# A nanobody against a Thermovirga cupin

Target, the Cupin 2 conserved barrel domain protein from Thermovirga: MKKGNFYLMPEGEKGQEIIEKLLENQAMWIERITSFGSKTPEGVWYDQDTDEWVLLVKGRAQLEFEDGFLLDLNEGDWVFIPAGERHRVTYTSFDPSCLWLAIHMKKPGERP

Starting nanobody: QVQLQESGGGLVQAGGSLRLSCAASGNVSIILTTGWYRQAPGKERELVASITTLDYKLYADSVKGRFTISRDNAKNTVYLQMNSLKPEDTAVYYCAASREYLLFDSVANLESWDYWGQGTQVTVSS

Predicted starting complex, target first:
């Protein structure tokens, strides 16, 4: 049995991020991400081989997708990002800091 | 106490492909992020791509869709597959590694990287 409390967050300084792998098996892994006002550098994009489901548990954030679509996330919002869908984090709040739950699925989505 | 060795550079015609390798040795278990930087003559060293041990992959806008970063944990090696090469990709390519997860602004900061390779030349002719 494994147990934890998601709201017992680590402390960090502005501009930092902390990533903790909570669980992993053959099909997926689960992470807690704490961000302290950090964002993806200008001109840099995530492009992952795994499908990702991500929930903003605390804080506020904004994502940008390759077609220029901006998605505002508030506390409790989640998004599913298929493998290969390029995105970046344009904003994360610092007061309060952001608490993210990310689930990565090792079976990538179909690509055109 | 970590050594990084790049290989796979060379001369290639525009539109061609190369695969760079970054082999890590020493205390490799402490490496959480590996990345590729490049420096063209007279230019600043710039981020090309990075990968964490959690498989977060980041790409510079100038190479997205053309370059792919990957890792082989059994060989302690990170690869950069470079397709559709352009003369503008001509540079010395450096492998770098960090003892921290670099996902946000820190990935673009040269001081965030604890270990650097010696570099491998990539030359793309027209």
């Amino acid at each position: 049995m494994k147990k934890g409390n998601f709201y017992l967050m680590p402390e960090g300084e502005k501009g930092q991020e902390i990533i903790e792998k909570l669980l992993e098996n053959q099909a997926m892994w689960i992470e807690r991400i704490t961000s302290f006002g950090s964002k993806t550098p200008e001109g840099v994009w995530y492009d992952q081989d795994t499908d990702e489901w991500v929930l903003l548990v605390k804080g506020r954030a904004q994502l940008e997708f390759e077609d220029g679509f901006l998605l505002d996330l508030n506390e409790g919002d989640w998004v599913f990002i298929p493998a290969g869908e390029r995105h970046r984090v344009t904003y994360t709040s610092f007061d309060p800091s952001c608490l993210w739950l990310a689930i990565h699925m090792k079976k990538p989505g179909e690509r055109p | 106490q970590v050594q990084l060795q790049e290989s796979g550079g060379g001369l290639v015609q525009a539109g061609g492909s190369l695969r760079l390798s970054c082999a890590a040795s020493g205390n490799v278990s402490i490496i959480l992020t590996t990345g590729w930087y490049r420096q063209a003559p007279g230019k600043e060293r710039e981020l090309v791509a990075s990968i964490t041990t959690l498989d977060y992959k980041l790409y510079a806008d100038s190479v997205k869709g053309r370059f792919t970063i990957s890792r082989d944990n059994a060989k302690n090696t990170v690869y950069l597959q470079m397709n559709s090469l352009k003369p503008e990709d001509t540079a010395v390519y450096y492998c770098a590694a960090s003892r921290e997860y670099l996902l946000f602004d820190s990935v673009a900061n040269l001081e965030s990287w604890d270990y650097w390779g010696q570099g491998t030349q990539v030359t793309v002719s027209s």

The nanobody's CDR2 pairs backbone to backbone with target W45 and D47, and reaches across the strands bearing target K21, E31 and H104. CDR3 covers target E17, I19 and the loop from S38 to P41, with target Y46 contacted by both CDRs. Framework residues D61 and K64 hold target W45.

Numbering is sequential along each chain, and residues belong to the nanobody unless assigned to the target. Every structure here, and every gain, loss or lack of change, is a computed estimate rather than a measurement.

## The CDR2 edge beside target D49

The first mutant combines K57R, L110P and S112A. K57 pairs its backbone with target D47 and forms a salt bridge to target D49, while the two CDR3 residues make no lasting contact. The calculation disfavors it. R57 keeps both interactions, but Y56 stops packing against target Y46 and S106 loses its hydrogen bond to target E17. Altered CDR3 geometry might contribute.

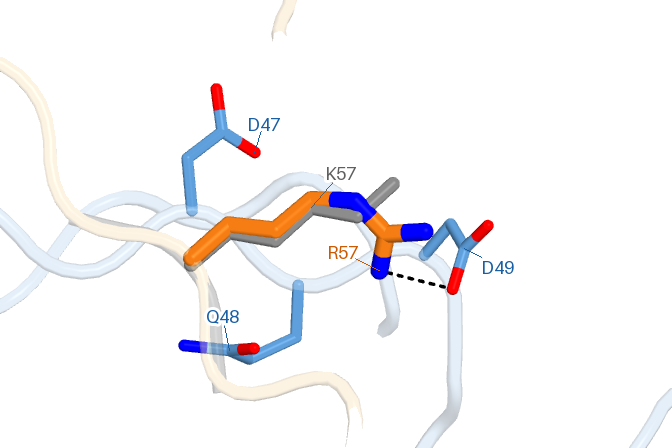
K57R beside target D47, Q48 and D49, with the old side chain gray, the new one orange and target residues blue. In every panel, a dashed line is a polar contact in that particular model; the text follows the consensus of the predictions, so the two can differ.

K57R next comes with L32R, at a CDR1 position with no steady contact, and D105E, where the CDR3 aspartate pairs its backbone with target K39. The predicted effect is neutral, so the starting design stays. R57 adds a backbone hydrogen bond to target Q48 and E105 reaches target S38. Both conserve charge and backbone pairing, probably why little changes.

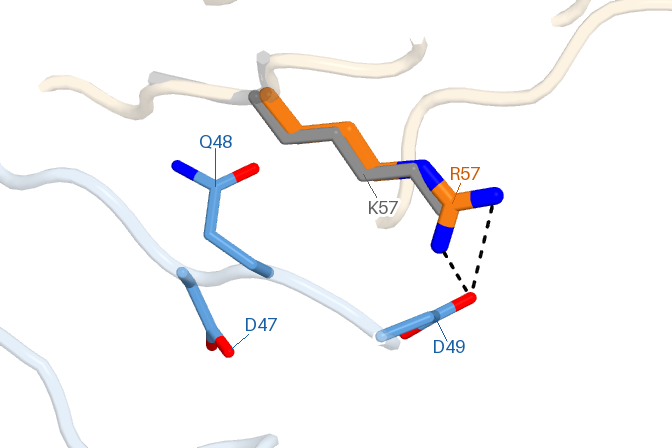
K57R in this mutant, with target D47, Q48 and D49.

## The central strands and the neighboring loop

Y56S and F104K replace two aromatics. Y56, in CDR2, hydrogen-bonds to target E31 and H104; F104, in CDR3, sits among target E17, S38, K39, Y46 and V89. The pair is predicted to be very harmful, and no reliable binding mode emerges. Shrinking one ring to serine and putting a charge in the other's partly nonpolar pocket could each be responsible.

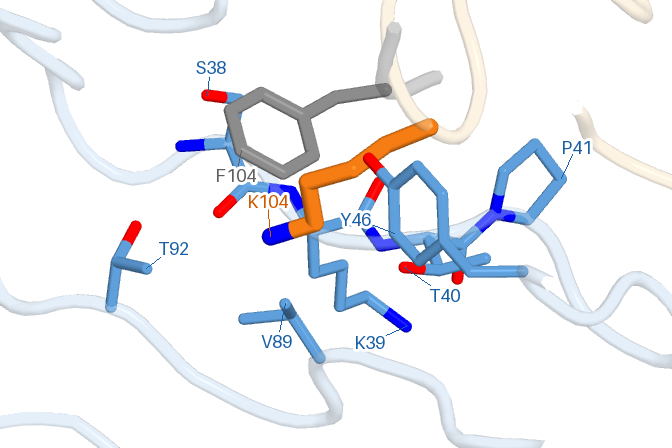
F104K laid onto the earlier design's pose, near target S38, K39, Y46 and V89.

Another mutant carries D55N, Y59K and L103N. D55 only grazes target Q48, Y59 pairs with target W45 and leans on target D47, and L103 covers target I19. The predicted effect is strongly negative. The nanobody cannot be placed with confidence, so lost packing at 59 and 103 is only a plausible explanation.

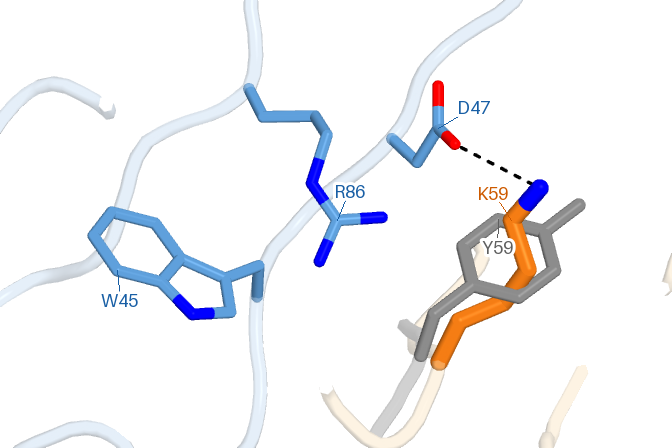
Y59K with target W45, D47 and R86.

L54D and K57V change the CDR2 leucine lying against target I19 and K21, and the lysine bridging to target D49. This mutant is heavily disfavored, with no dependable pose. Adding an acid and removing a base probably suits this carboxylate-rich surface poorly.

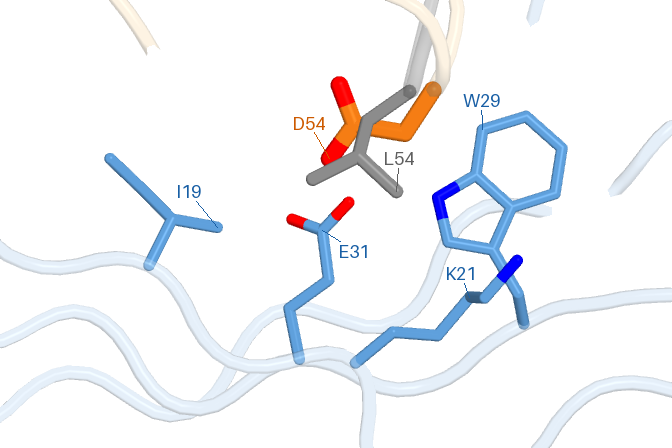
L54D laid onto the earlier design's pose, near target I19, K21, W29 and E31.

Y101W and L103K alter both CDR3 residues resting on target I19. They are expected to hurt badly. The complex becomes uncertain; a charge against isoleucine is a likely problem, although the larger ring may also fit poorly.

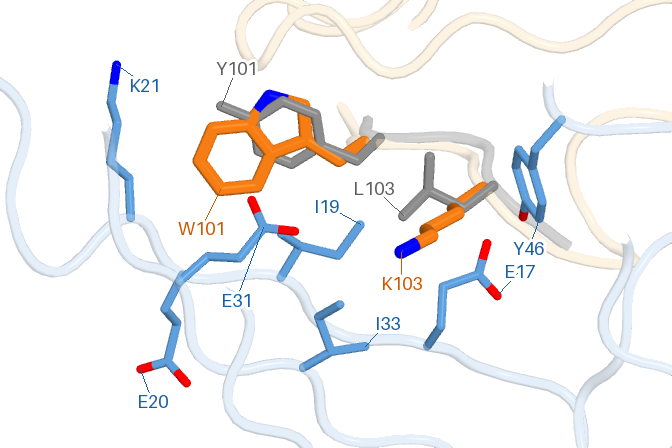
L103K and Y101W near target E17, I19, I33 and Y46.

F104L is then paired with D105E, changing the ring beside target Y46 and V89 and the aspartate on target K39. The calculation favors this mutant, which becomes the best design so far. L104 retains the pocket contacts and adds target T40, E105 reaches target S38, and L103 now packs against target E17. Leucine seems nonpolar enough for the pocket, but the gain cannot be assigned to either substitution alone.

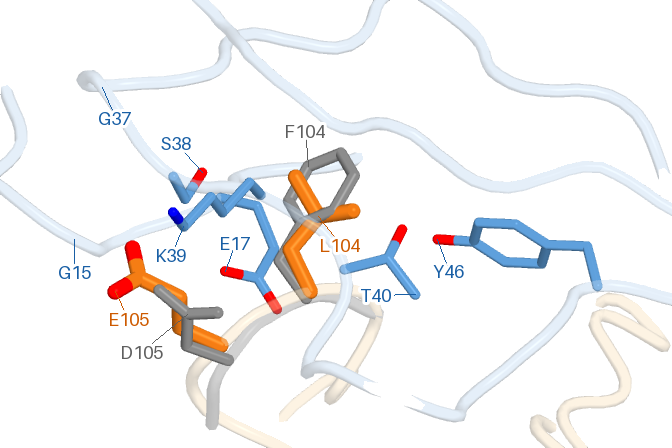
F104L and D105E with target E17, S38, K39, T40 and Y46.

On that background, K57N and L103N replace the partner of target D49 and the leucine on target E17 and I19. The predicted effect is large and negative, leaving no trustworthy pose. Asparagine offers neither the charge nor the nonpolar surface, and either loss could matter.

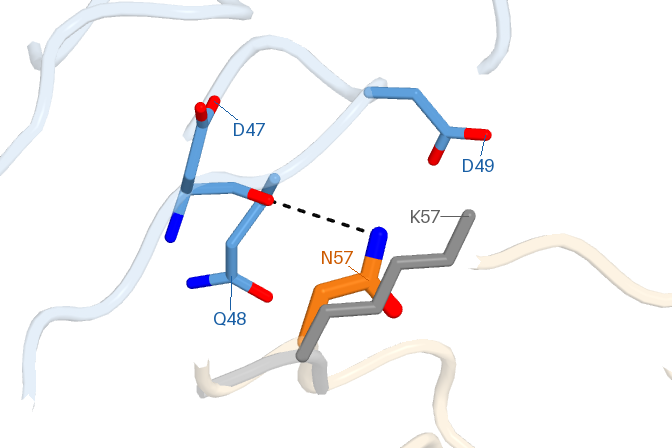
K57N beside target D47, Q48 and D49.

Y56R comes with the reversion L104F. Here Y56 touches target I19, E31, Y46, Q48 and H104, while L104 occupies the pocket by target V89. The pair is predicted to be helpful and is carried forward. R56 forms salt bridges to target E31 and E52 and hydrogen bonds to target Q48 and H104, and the restored F104 reaches target I33 and S35. Charge complementarity is an attractive explanation, though fuller pocket packing may share the credit.

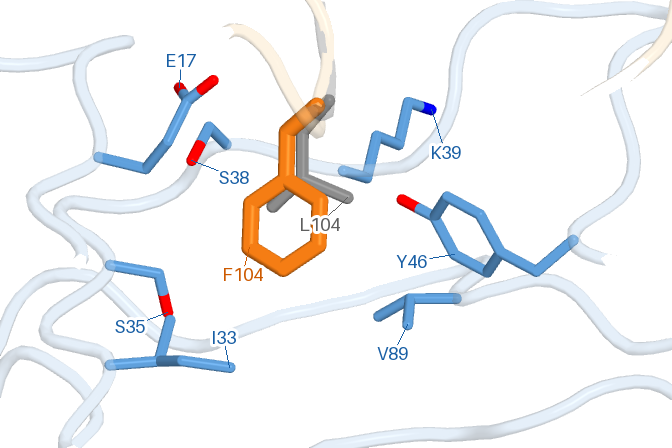
L104F among target E17, I33, S35, Y46 and V89.

## Around target P41 and W45

Y59L and V107M replace the tyrosine lying on target D47 and the CDR3 valine touching target P41. They are strongly disfavored. L59 keeps the backbone bond to target W45, but both of those packing contacts disappear, and K64 comes off target W45. Backbone pairing alone appears not to compensate.

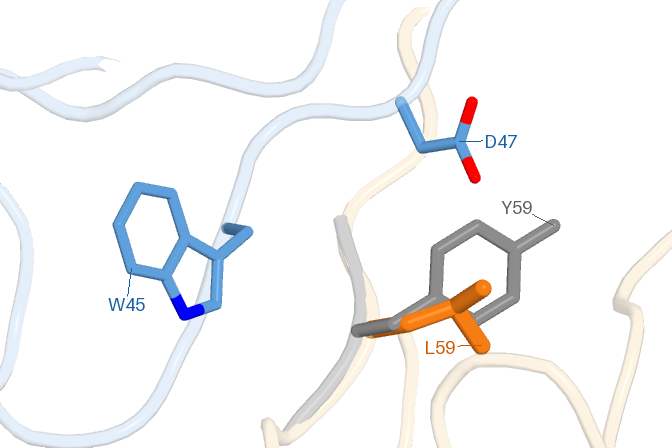
Y59L with target W45 and D47.

Y59L is also combined with A108Y, which enlarges the other CDR3 residue on target P41. This is expected to hurt greatly, and the model finds no convincing arrangement. Crowding at the proline may compound the loss of the ring at 59.

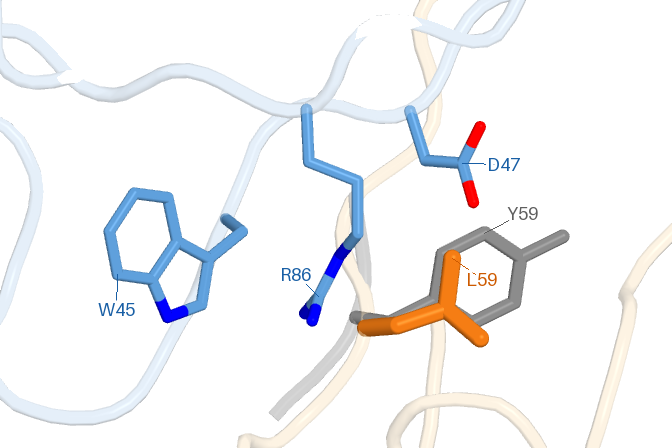
Y59L in this mutant, near target W45, D47 and R86.

L58I and Y59N change the leucine on target V44 and Y46 and its neighbor on target D47. The predicted effect is negative. I58 keeps the same partners, whereas N59 loses target D47 and K64 again leaves target W45. That recurring pattern suggests that Y59 helps organize this corner.

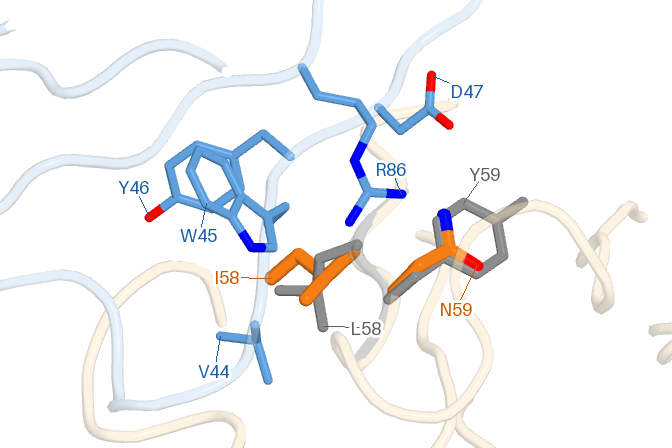
Y59N and L58I with target V44, W45, Y46 and D47.

L58Y and Y101V enlarge the side chain on target V44 and Y46 and shrink the one on target I19. The mutant is predicted to be very harmful. With no reliable pose to inspect, crowding at 58 and lost coverage at 101 remain guesses.

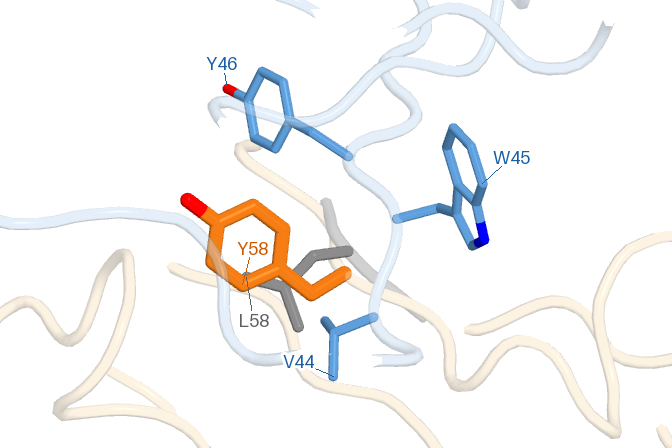
L58Y beside target V44, W45 and Y46.

## The CDR2 turn and the acidic patch

L32R and L110P return, now with D55G; none of the three old residues touches the target steadily. The mutant is favored by the calculation and becomes the best design so far. G55 just brushes target W29, L54 gains packing against that ring, and R56 settles against target H104, while R32 and P110 make no lasting contact. Glycine may relax the turn, or a more positive charge may suit the acidic site, but the contacts do not single out a cause.

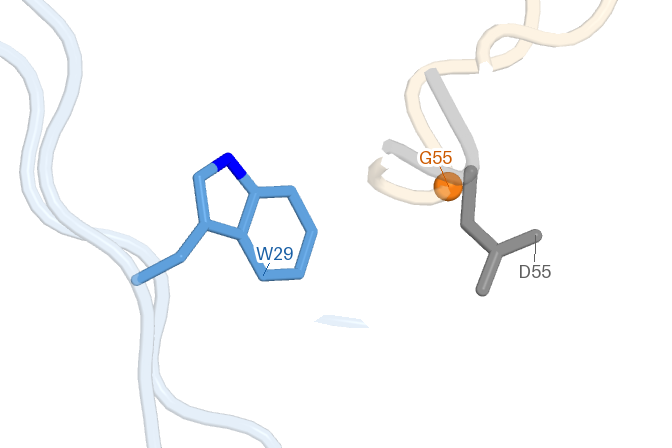
D55G beside target W29.

L54S, R56W and K57L replace the leucine on target K21 and W29 and the bases bridging to target E31, E52 and D49. The predicted effect is strongly negative. S54 and W56 both hydrogen-bond to target E31, and W56 packs broadly, yet those salt bridges are gone. New packing apparently cannot replace charge pairing here.

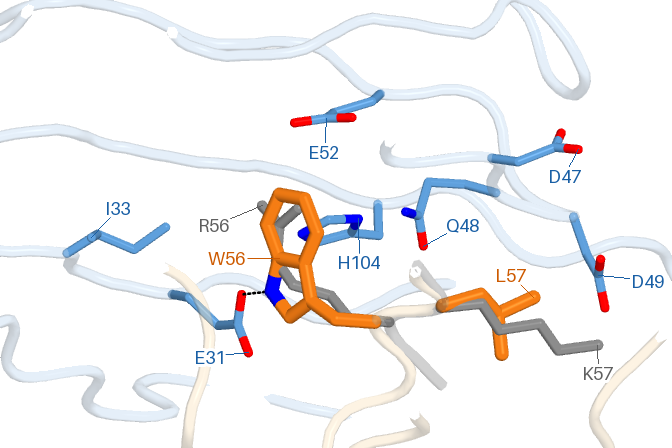
R56W and K57L near target E31, Q48, D49, E52 and H104.

R56I and L58I change the arginine at target E31 and E52 and the leucine on target V44 and Y46. They are expected to hurt severely. I58 again keeps its partners, but I56 touches only target Q48, making the lost polar network the likelier cause.

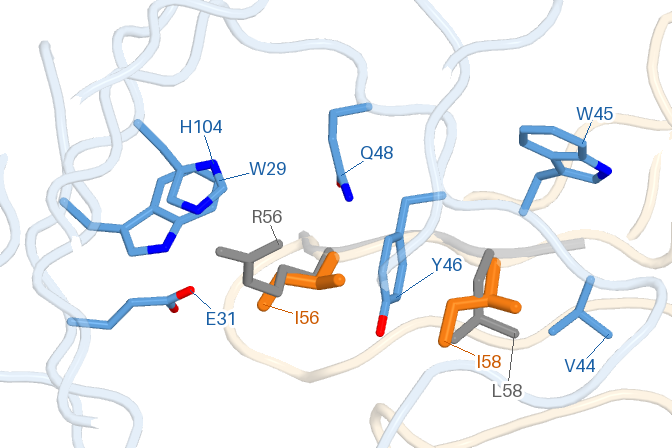
R56I and L58I with target E31, V44, Y46, Q48 and H104.

## The CDR3 rim at target E17

K57R is combined with S106K and A108T. K57 bridges to target D49, S106 hydrogen-bonds to target E17, and A108 rests on target P41. The calculation strongly disfavors the combination. R57 and T108 retain their partners, while K106 lies against target E17 with neither a hydrogen bond nor a salt bridge. Lysine may simply be too long to use the opposite charge.

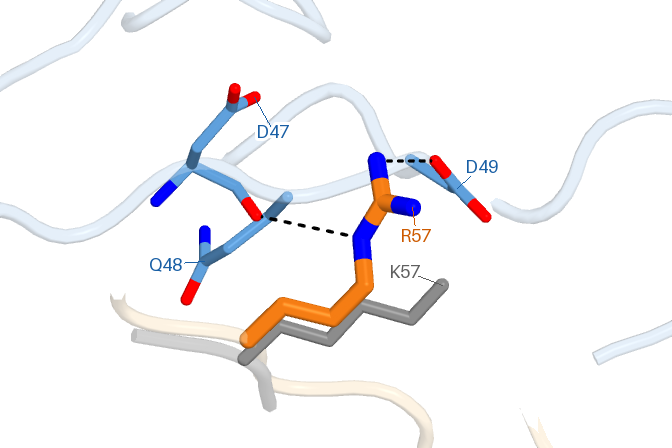
K57R near target D47, Q48 and D49.

## The whole interface

The best design overall carries L32R, D55G, Y56R, D105E and L110P, and is predicted to be far better than the start, with a confidently modelled interface.

Its sequence: QVQLQESGGGLVQAGGSLRLSCAASGNVSIIRTTGWYRQAPGKERELVASITTLGRKLYADSVKGRFTISRDNAKNTVYLQMNSLKPEDTAVYYCAASREYLLFESVANPESWDYWGQGTQVTVSS

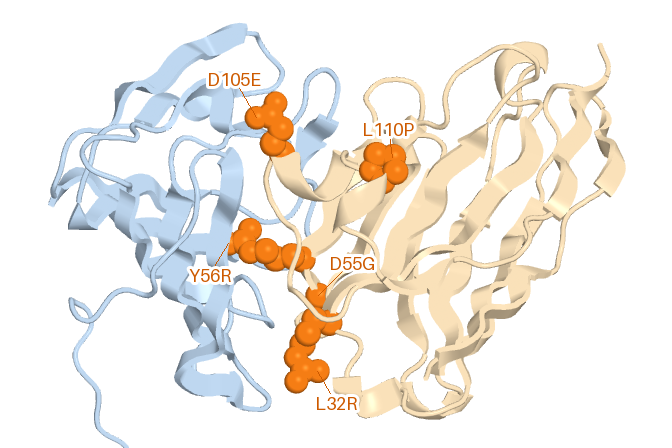
The final complex, with the target pale blue, the binder pale orange and side chains that differ from the start as orange spheres.

The predictions favor a CDR2 that answers the target's acids: arginine at 56 for target E31 and E52, and a base at 57 for target D49. Around these they favor leucine at 54 beside glycine at 55, and L58 and Y59 along the paired strand, supported by framework D61 and K64.

In CDR3 they favor Y101 and L103 over target I19, phenylalanine or leucine in the pocket at 104, and backbone pairing from 105 to target K39. A short hydrogen-bonding side chain suits 106, and compact nonpolar ones suit 107 and 108.

Because the substitutions come in groups, individual preferences are inferences. Still, the calculations argue against making CDR2 more acidic, removing the ring at 59, putting polar or charged side chains at 103 or 104, and adding bulk at 58 or from 106 to 108.